Designing a minibinder against a cupin domain protein from Puniceicoccales

A threonine in a short loop, flanked by proline and glycine, sat at the centre of this site on a cupin domain-containing protein from Puniceicoccales. The sequence used may be just one domain of that protein. All structures and binding effects described here were computed, and none was measured.

Target sequence: MDAPSLIHLLKLESLPDEGGFFRRVHTHPQTVPGTDRPLSTCIYYLVTGDGFSAMHRVDAEETFHFHAGDPVEMLQLHPTGLGEKIRLGSDPTAGELPFAAVTAGTWQGCRLAPGGSAGYALFTTTVSPGFVWKGFELGSRAVLASEWPEWTEDITALTRH

Starting binder, 63 residues: QAFFARLSDADRAEFLRRAAHYRETRGQNPADKDFFRRLMRRYGMRKSELRELYREGMRLLAQ

Structure prediction before any mutation:
Amino acid sequence: MDAPSLIHLLKLESLPDEGGFFRRVHTHPQTVPGTDRPLSTCIYYLVTGDGFSAMHRVDAEETFHFHAGDPVEMLQLHPTGLGEKIRLGSDPTAGELPFAAVTAGTWQGCRLAPGGSAGYALFTTTVSPGFVWKGFELGSRAVLASEWPEWTEDITALTRH
Amino acid sequence: QAFFARLSDADRAEFLRRAAHYRETRGQNPADKDFFRRLMRRYGMRKSELRELYREGMRLLAQ
């Protein structure tokens, strides 16, 4: 199984700005009271070796569930000024976690960890309340590095400009 | 560290518990981050000041 086969089989499309490949596969049928925003949305999300998920934030919580492929290094930069790096994957003996939560307003980006053989990582991600583009913001390298200076190298690797 | 001295005894004790748990869980428990945000609002802390407080907490926990 390789990235082109998964893109075809799961009918994934390129995700503009952030990067990677995705398809929305579930929208909760109920909405947040007083709005037209779904209670949750879920996508398939694929990261490939020739790209990355650029640093971005959303106004809702996103949970990542690892399914297959190479491990991923995720950077999270928190509104408190703290940050963490999390390795997502299938092998807890190698320090890989199958799940990560990204709290609302947290900047997050990820890429394949080096040394893997699959050339992709497949996730499902859920956003609660459901994803809306109005709540999405792509990260600026200069702004993020100034606010989280100890993470500058990782930020540079996970930003386009 | 100026903010560490300004915390109430209760907030300081809770901060140390939350900081230890934050490190242990790699920030994956939202309750720790929610506490840090509430602490920042209560005491008027900026990000740089919370980072300094966290580093102080980690030094104390290593003793």

That threonine was the target's Thr80, in the Pro79, Thr80, Gly81 turn between strands carrying His78 and Leu82. In the starting model, binder helices 3 and 4 closed around the turn, while helix 2 and the following loop reached toward target Glu84, Ile86 and Ala101. Helix 4 also met target Glu147 and Glu150. In each round, a script mutated the best design so far, the incumbent, and the variant was compared with it.

Round 1 changed methionine 40 to asparagine in binder helix 3, and predicted affinity fell sharply. Met40 had packed against target Thr80, whereas the variant could not be placed on the target with confidence. Asparagine is shorter and much more polar, so it probably could not replace the flexible, greasy cover that methionine gave the threonine. The starting design stayed.

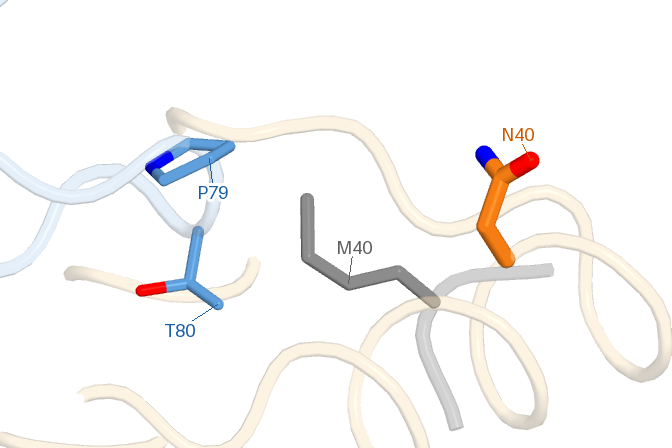
Methionine 40 to asparagine, laid onto the earlier pose near target Pro79 and Thr80, with the old side chain gray, the new one orange and target residues blue. These views use one predicted model apiece and draw its polar contacts as dashes; the text goes by what most predictions agree on, which may be fewer bonds.

Round 2, arginine 23 to lysine in helix 2, increased predicted affinity. Arg23 had made no lasting contact, but Lys23 formed a salt bridge with target Glu84. Elsewhere, binder Arg51 picked up target Pro149 and binder Arg37 lost Pro79. Both residues are positive, so the likely difference was geometry, with lysine's smaller head better placed to meet the carboxylate. This variant became the incumbent.

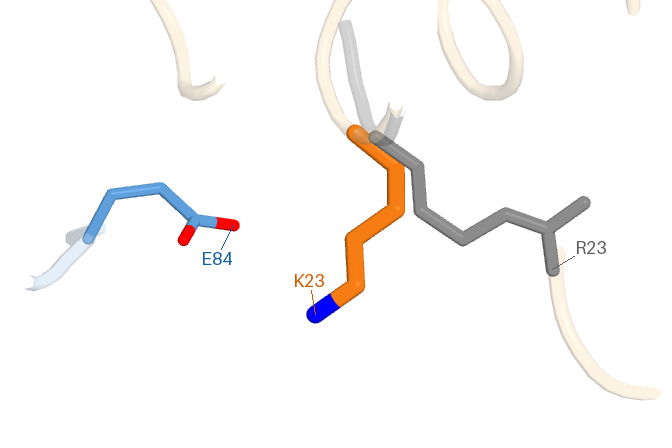
Arginine 23 to lysine, shown with target Glu84.

In round 3, lysine 23 to methionine lowered predicted affinity. Methionine has similar reach but no charge, and the salt bridge to target Glu84 vanished with no steady contact in its place. Binder Tyr22 gained a hydrogen bond to Glu84, while Arg51 let go of Pro149. The neutral hydrogen bond apparently did not make up for the ion pair, and Lys23 was kept.

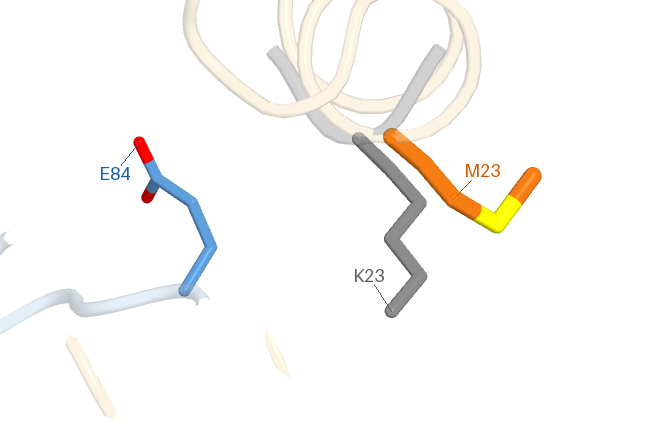
Lysine 23 to methionine, shown with target Glu84.

Round 4 took arginine 51 to valine in helix 4, with a large decrease in predicted affinity. Arg51 had hydrogen-bonded to the backbone of target Gly81 and Glu147 and lain against Gly81 and Pro149, bridging two separate stretches of the target. No reliable binding position emerged with valine, which has neither the length nor the side-chain donors to do that job. The mutation was dropped.

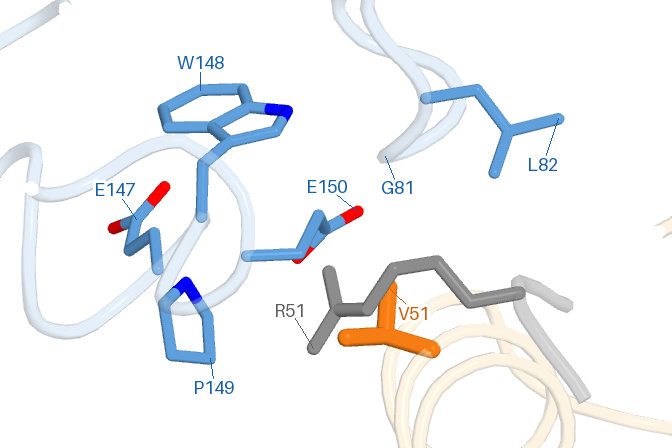
Arginine 51 to valine, with target Gly81, Leu82 and Glu147 through Glu150.

Round 5 combined tyrosine 22 to phenylalanine, glutamine 28 to methionine and phenylalanine 36 to leucine. Predicted affinity dropped steeply. In the incumbent, Tyr22 hydrogen-bonded to target His78 and rested on His78, Leu82 and Glu84. Gln28, in the binder's loop, hydrogen-bonded to the Ala101 backbone, and Phe36 in helix 3 covered Thr80 and Leu82. The variant removed two polar groups and an aromatic ring, and had no convincing pose. Any of those losses could have been responsible, and all three mutations were discarded.

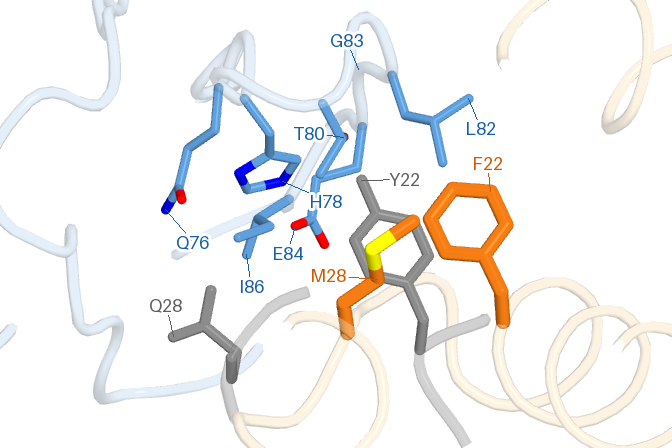
Tyrosine 22 to phenylalanine and glutamine 28 to methionine, with target residues including His78, Leu82, Glu84 and Ile86.

Tyrosine 54 to phenylalanine, in helix 4, decreased predicted affinity in round 6. Both rings packed on target Leu82, so the contacts did not explain the result. The hydroxyl may have suited a partly solvent-exposed position, but that is only a guess. Tyr54 remained.

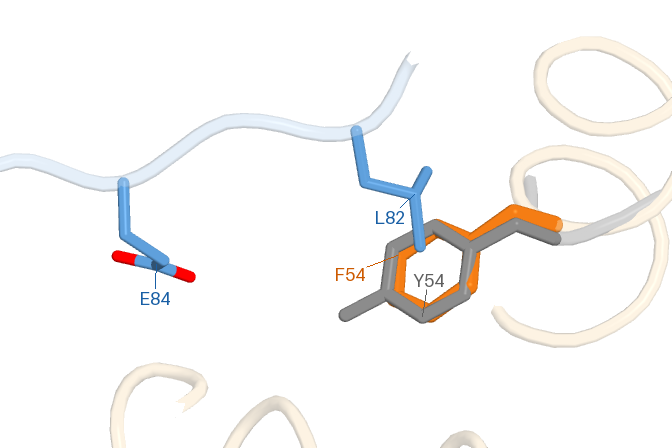
Tyrosine 54 to phenylalanine beside target Leu82 and Glu84.

Round 7 brought phenylalanine 36 to valine, methionine 40 to glutamine and arginine 55 to glutamate, and predicted affinity was far lower. Phe36 and Met40 had both leaned on target Thr80, with Phe36 also reaching Leu82, and Arg55 in helix 4 had paired with Glu150. The modelled complex became uncertain. Thinner nonpolar cover and a negative charge facing a glutamate were both plausible causes, but they could not be separated. The incumbent stood.

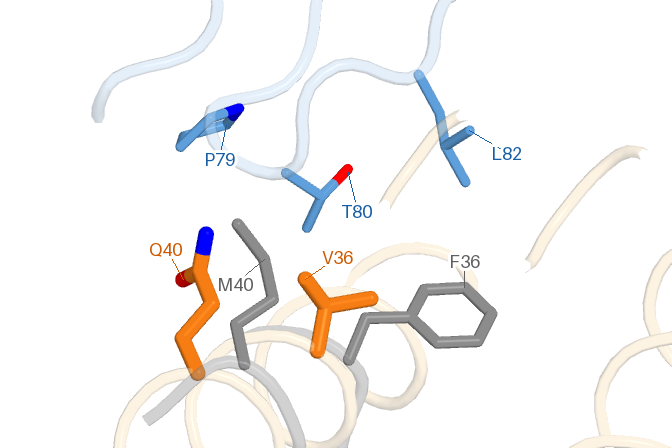
Phenylalanine 36 to valine and methionine 40 to glutamine, laid onto the earlier pose by target Pro79, Thr80 and Leu82.

In round 8, glutamine 28 to valine caused a large fall in predicted affinity. Gln28 had stretched across target Ile86, Ala100 and Ala101 and hydrogen-bonded to the Ala101 backbone. With valine, the binder found no dependable position. Those target side chains are hydrophobic, yet a short hydrophobic partner did not serve, which suggests that reach and a polar tip mattered here. Glutamine stayed.

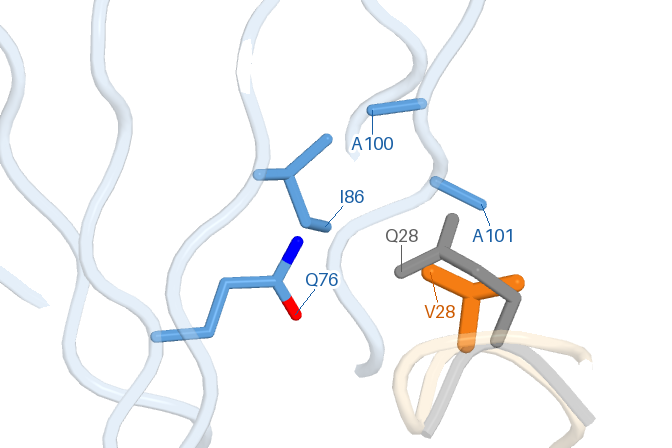
Glutamine 28 to valine, with target Gln76, Ile86, Ala100 and Ala101.

Round 9, arginine 55 to lysine, left predicted affinity about where it was. Lysine preserved the salt bridge with target Glu150 and also packed against it. Nearby, binder Arg51 gained packing on Glu150 and lost it on Gly81, and binder Lys47 lost Trp148. Either positive side chain seemed adequate here, and the incumbent kept its arginine.

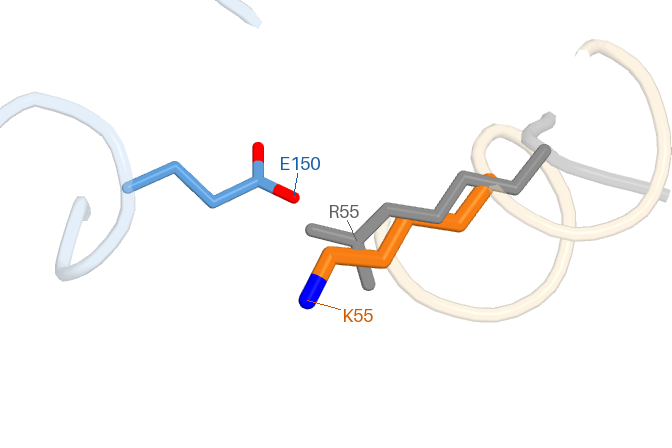
Arginine 55 to lysine opposite target Glu150.

Round 10 made tyrosine 22 to glycine, arginine 37 to tyrosine and tyrosine 54 to threonine together, and predicted affinity decreased greatly. Both original tyrosines had touched target Leu82, while Arg37 in helix 3 had rested on Thr80. No trustworthy pose remained. Taking two rings away from Leu82 could have done it, as could putting glycine in a helix or adding a bulky ring beside the turn. None was carried forward.

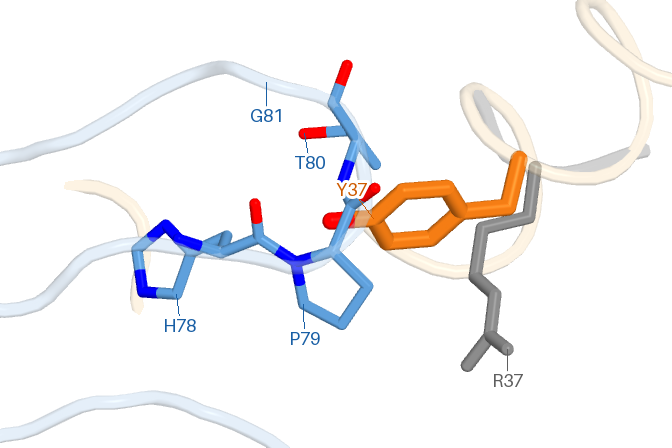
Arginine 37 to tyrosine, laid onto the earlier pose near target His78 through Gly81.

A large drop in predicted affinity followed lysine 23 to arginine, lysine 33 to arginine and arginine 51 to leucine in round 11. Lys23 had paired with target Glu84, Lys33 in helix 3 had contacted His78 and Thr103, and Arg51 had held the Gly81 and Glu147 backbone. The variant could not be confidently positioned. It undid round 2 and, like round 4, removed Arg51's donors, so there were likely culprits without implicating position 33. The set was rejected.

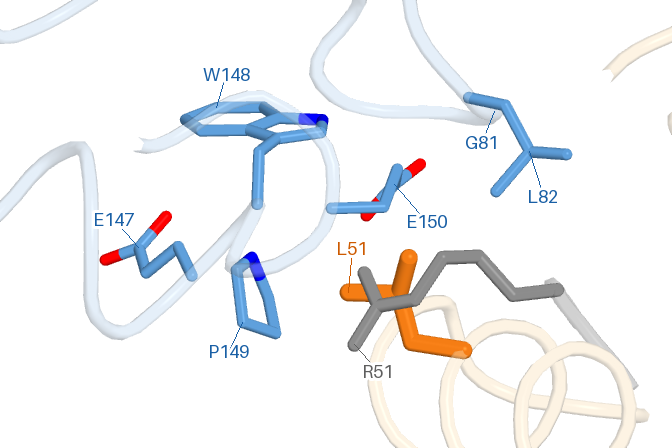
Arginine 51 to leucine, with target Gly81, Leu82 and Glu147 through Glu150.

Round 12 changed lysine 33 to isoleucine, and predicted affinity rose sharply. Lys33 had packed on target His78 and Thr103 and hydrogen-bonded to Thr103. Isoleucine gave up that bond, kept the packing and added Pro79. Binder Pro30 also settled against Thr103 and Arg37 regained Pro79, although Arg51 lost Pro149. A compact nonpolar side chain probably fitted between the histidine and proline rings better, without the cost of partly burying a charge. This became the incumbent.

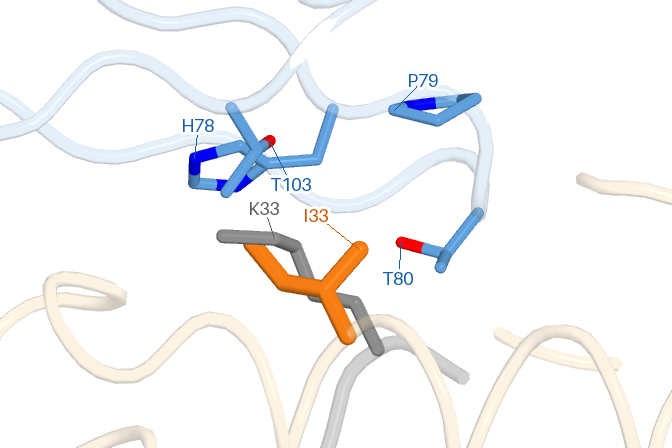
Lysine 33 to isoleucine among target His78, Pro79, Thr80 and Thr103.

Predicted affinity hardly moved with arginine 41 to alanine in round 13. Neither side chain at this helix 3 position made steady contact with the target, which fitted a position outside the interface. Arg41 was retained.

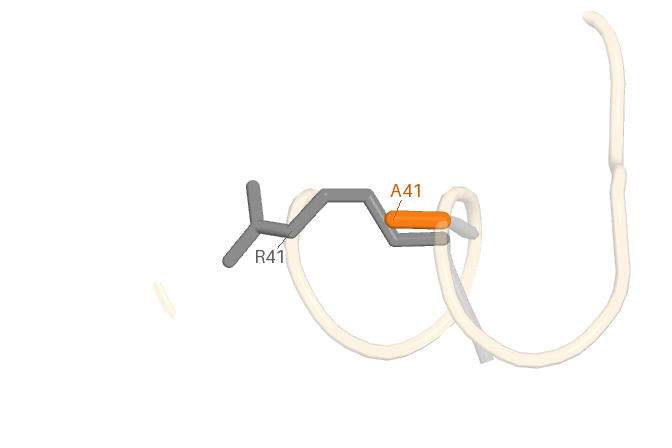
Arginine 41 to alanine, with no target residue close enough to be drawn.

Round 14 combined glycine 27 to tyrosine, isoleucine 33 to glutamine and arginine 51 to serine, for a steep decrease in predicted affinity. Gly27, in the loop, had only grazed target His78 and Glu84, Ile33 had filled the space by Pro79, and Arg51 had made its backbone hydrogen bonds. The binder no longer had a credible placement. Serine's short reach was consistent with the earlier losses at position 51, but crowding at 27 or polarity at 33 may have contributed. The incumbent was unchanged.

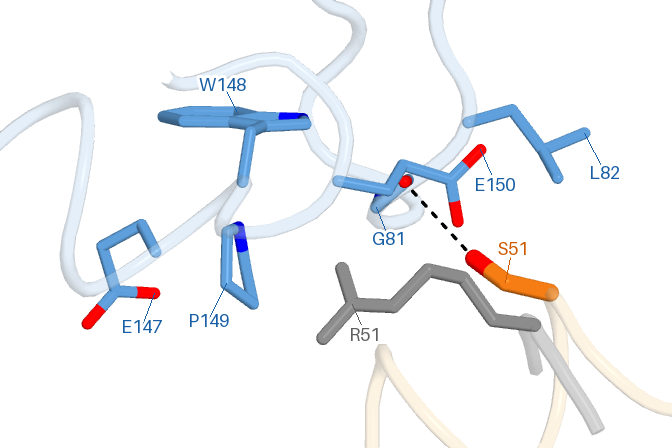
Arginine 51 to serine, with target Gly81, Leu82 and Glu147 through Glu150.

In round 15, proline 30 to glutamate in helix 3 made no clear difference to predicted affinity. Pro30 had packed on target Thr103, which glutamate only brushed. Meanwhile binder Arg26 reached Ile86, the Gly27 backbone hydrogen-bonded to His78, and Ile33 touched Thr80. These shifts may have offset the loss, or the proline contact may have been worth little. The mutation was not adopted.

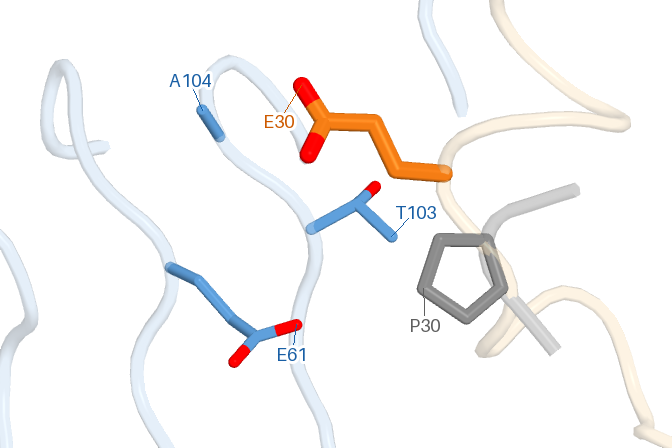
Proline 30 to glutamate near target Glu61, Thr103 and Ala104.

Round 16, leucine 50 to alanine in helix 4, reduced predicted affinity by a wide margin. Leu50 had packed against target Thr80 and Leu82. Alanine scarcely reached Thr80, and binder Lys47 lost its packing there too. The binder could still be placed, but the smaller side chain probably left a gap in the hydrophobic lining around the turn. Leucine stayed.

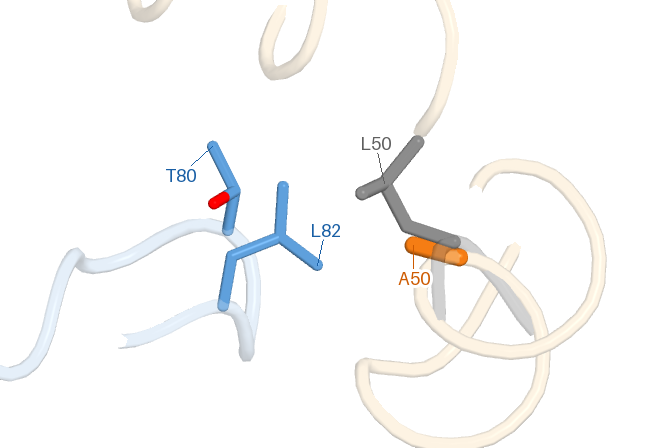
Leucine 50 to alanine beside target Thr80 and Leu82.

Round 17 introduced alanine 2 to arginine, aspartate 34 to alanine and arginine 37 to leucine, and predicted affinity increased. Position 2 in helix 1 and position 34 in helix 3 had no steady target contact before or after. Arg37 had by then packed only on target Pro79, whereas Leu37 covered Pro79 and Thr80, and binder Arg26 gained Ile86. Better nonpolar packing was a reasonable explanation, but alanine also favors helices more than aspartate does, and no mutation was tested alone. All three entered the new incumbent.

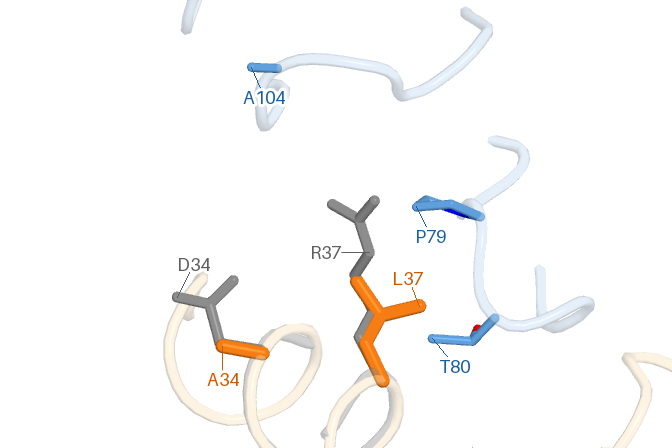
Arginine 37 to leucine and aspartate 34 to alanine, with target Pro79, Thr80 and Ala104.

With tyrosine 22 to leucine in round 18, predicted affinity went down. Tyr22 had spanned target His78, Leu82 and Glu84 and hydrogen-bonded to His78. Leucine made only a glancing contact with Leu82, and binder Phe36 lost its own hold on that residue. The tyrosine seemed both to engage the target and to help seat its neighbour, so it was kept.

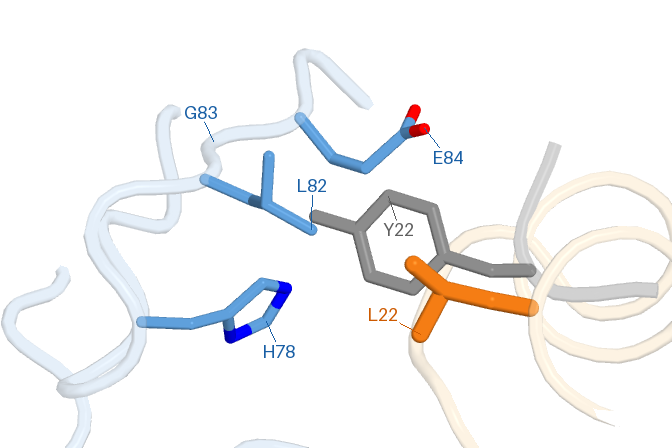
Tyrosine 22 to leucine, with target His78, Leu82, Gly83 and Glu84.

The best design overall was the one from round 17, with a confidently modelled interface and much higher predicted affinity than the start. It differed at Arg2, Lys23, Ile33, Ala34 and Leu37. In its model, the salt bridge to target Glu84 came from binder Arg26, and Lys23 no longer made a steady contact.

Final binder: QRFFARLSDADRAEFLRRAAHYKETRGQNPADIAFFLRLMRRYGMRKSELRELYREGMRLLAQ

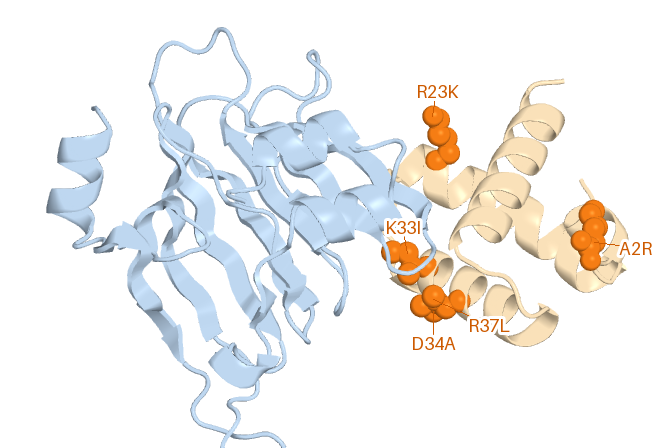
The whole final complex, with the target pale blue, the binder pale orange and the side chains that differ from the start as orange spheres.

For this target, the predictions favored a nonpolar cradle around Pro79, Thr80 and Leu82, built from binder Ile33, Phe36, Leu37, Met40 and Leu50. The evidence was most direct at 33, 40 and 50, since 36 and 37 changed only alongside other mutations. Tyrosines were preferred at binder positions 22 and 54, over Leu82. Around that core, the models favored long polar side chains reaching target backbone, Gln28 for Ala101 and Arg51 for Gly81 and Glu147. They also placed positive charges opposite the target's glutamates: Lys23 or Arg26 at Glu84, Lys47 (never varied) at Glu147, and arginine or lysine at 55 for Glu150. Binder positions 30 and 41 tolerated the changes tried. The predictions argued against shrinking the cradle or making it polar, replacing either tyrosine, removing the charge at 23, and putting short or purely hydrophobic side chains at 28 or 51.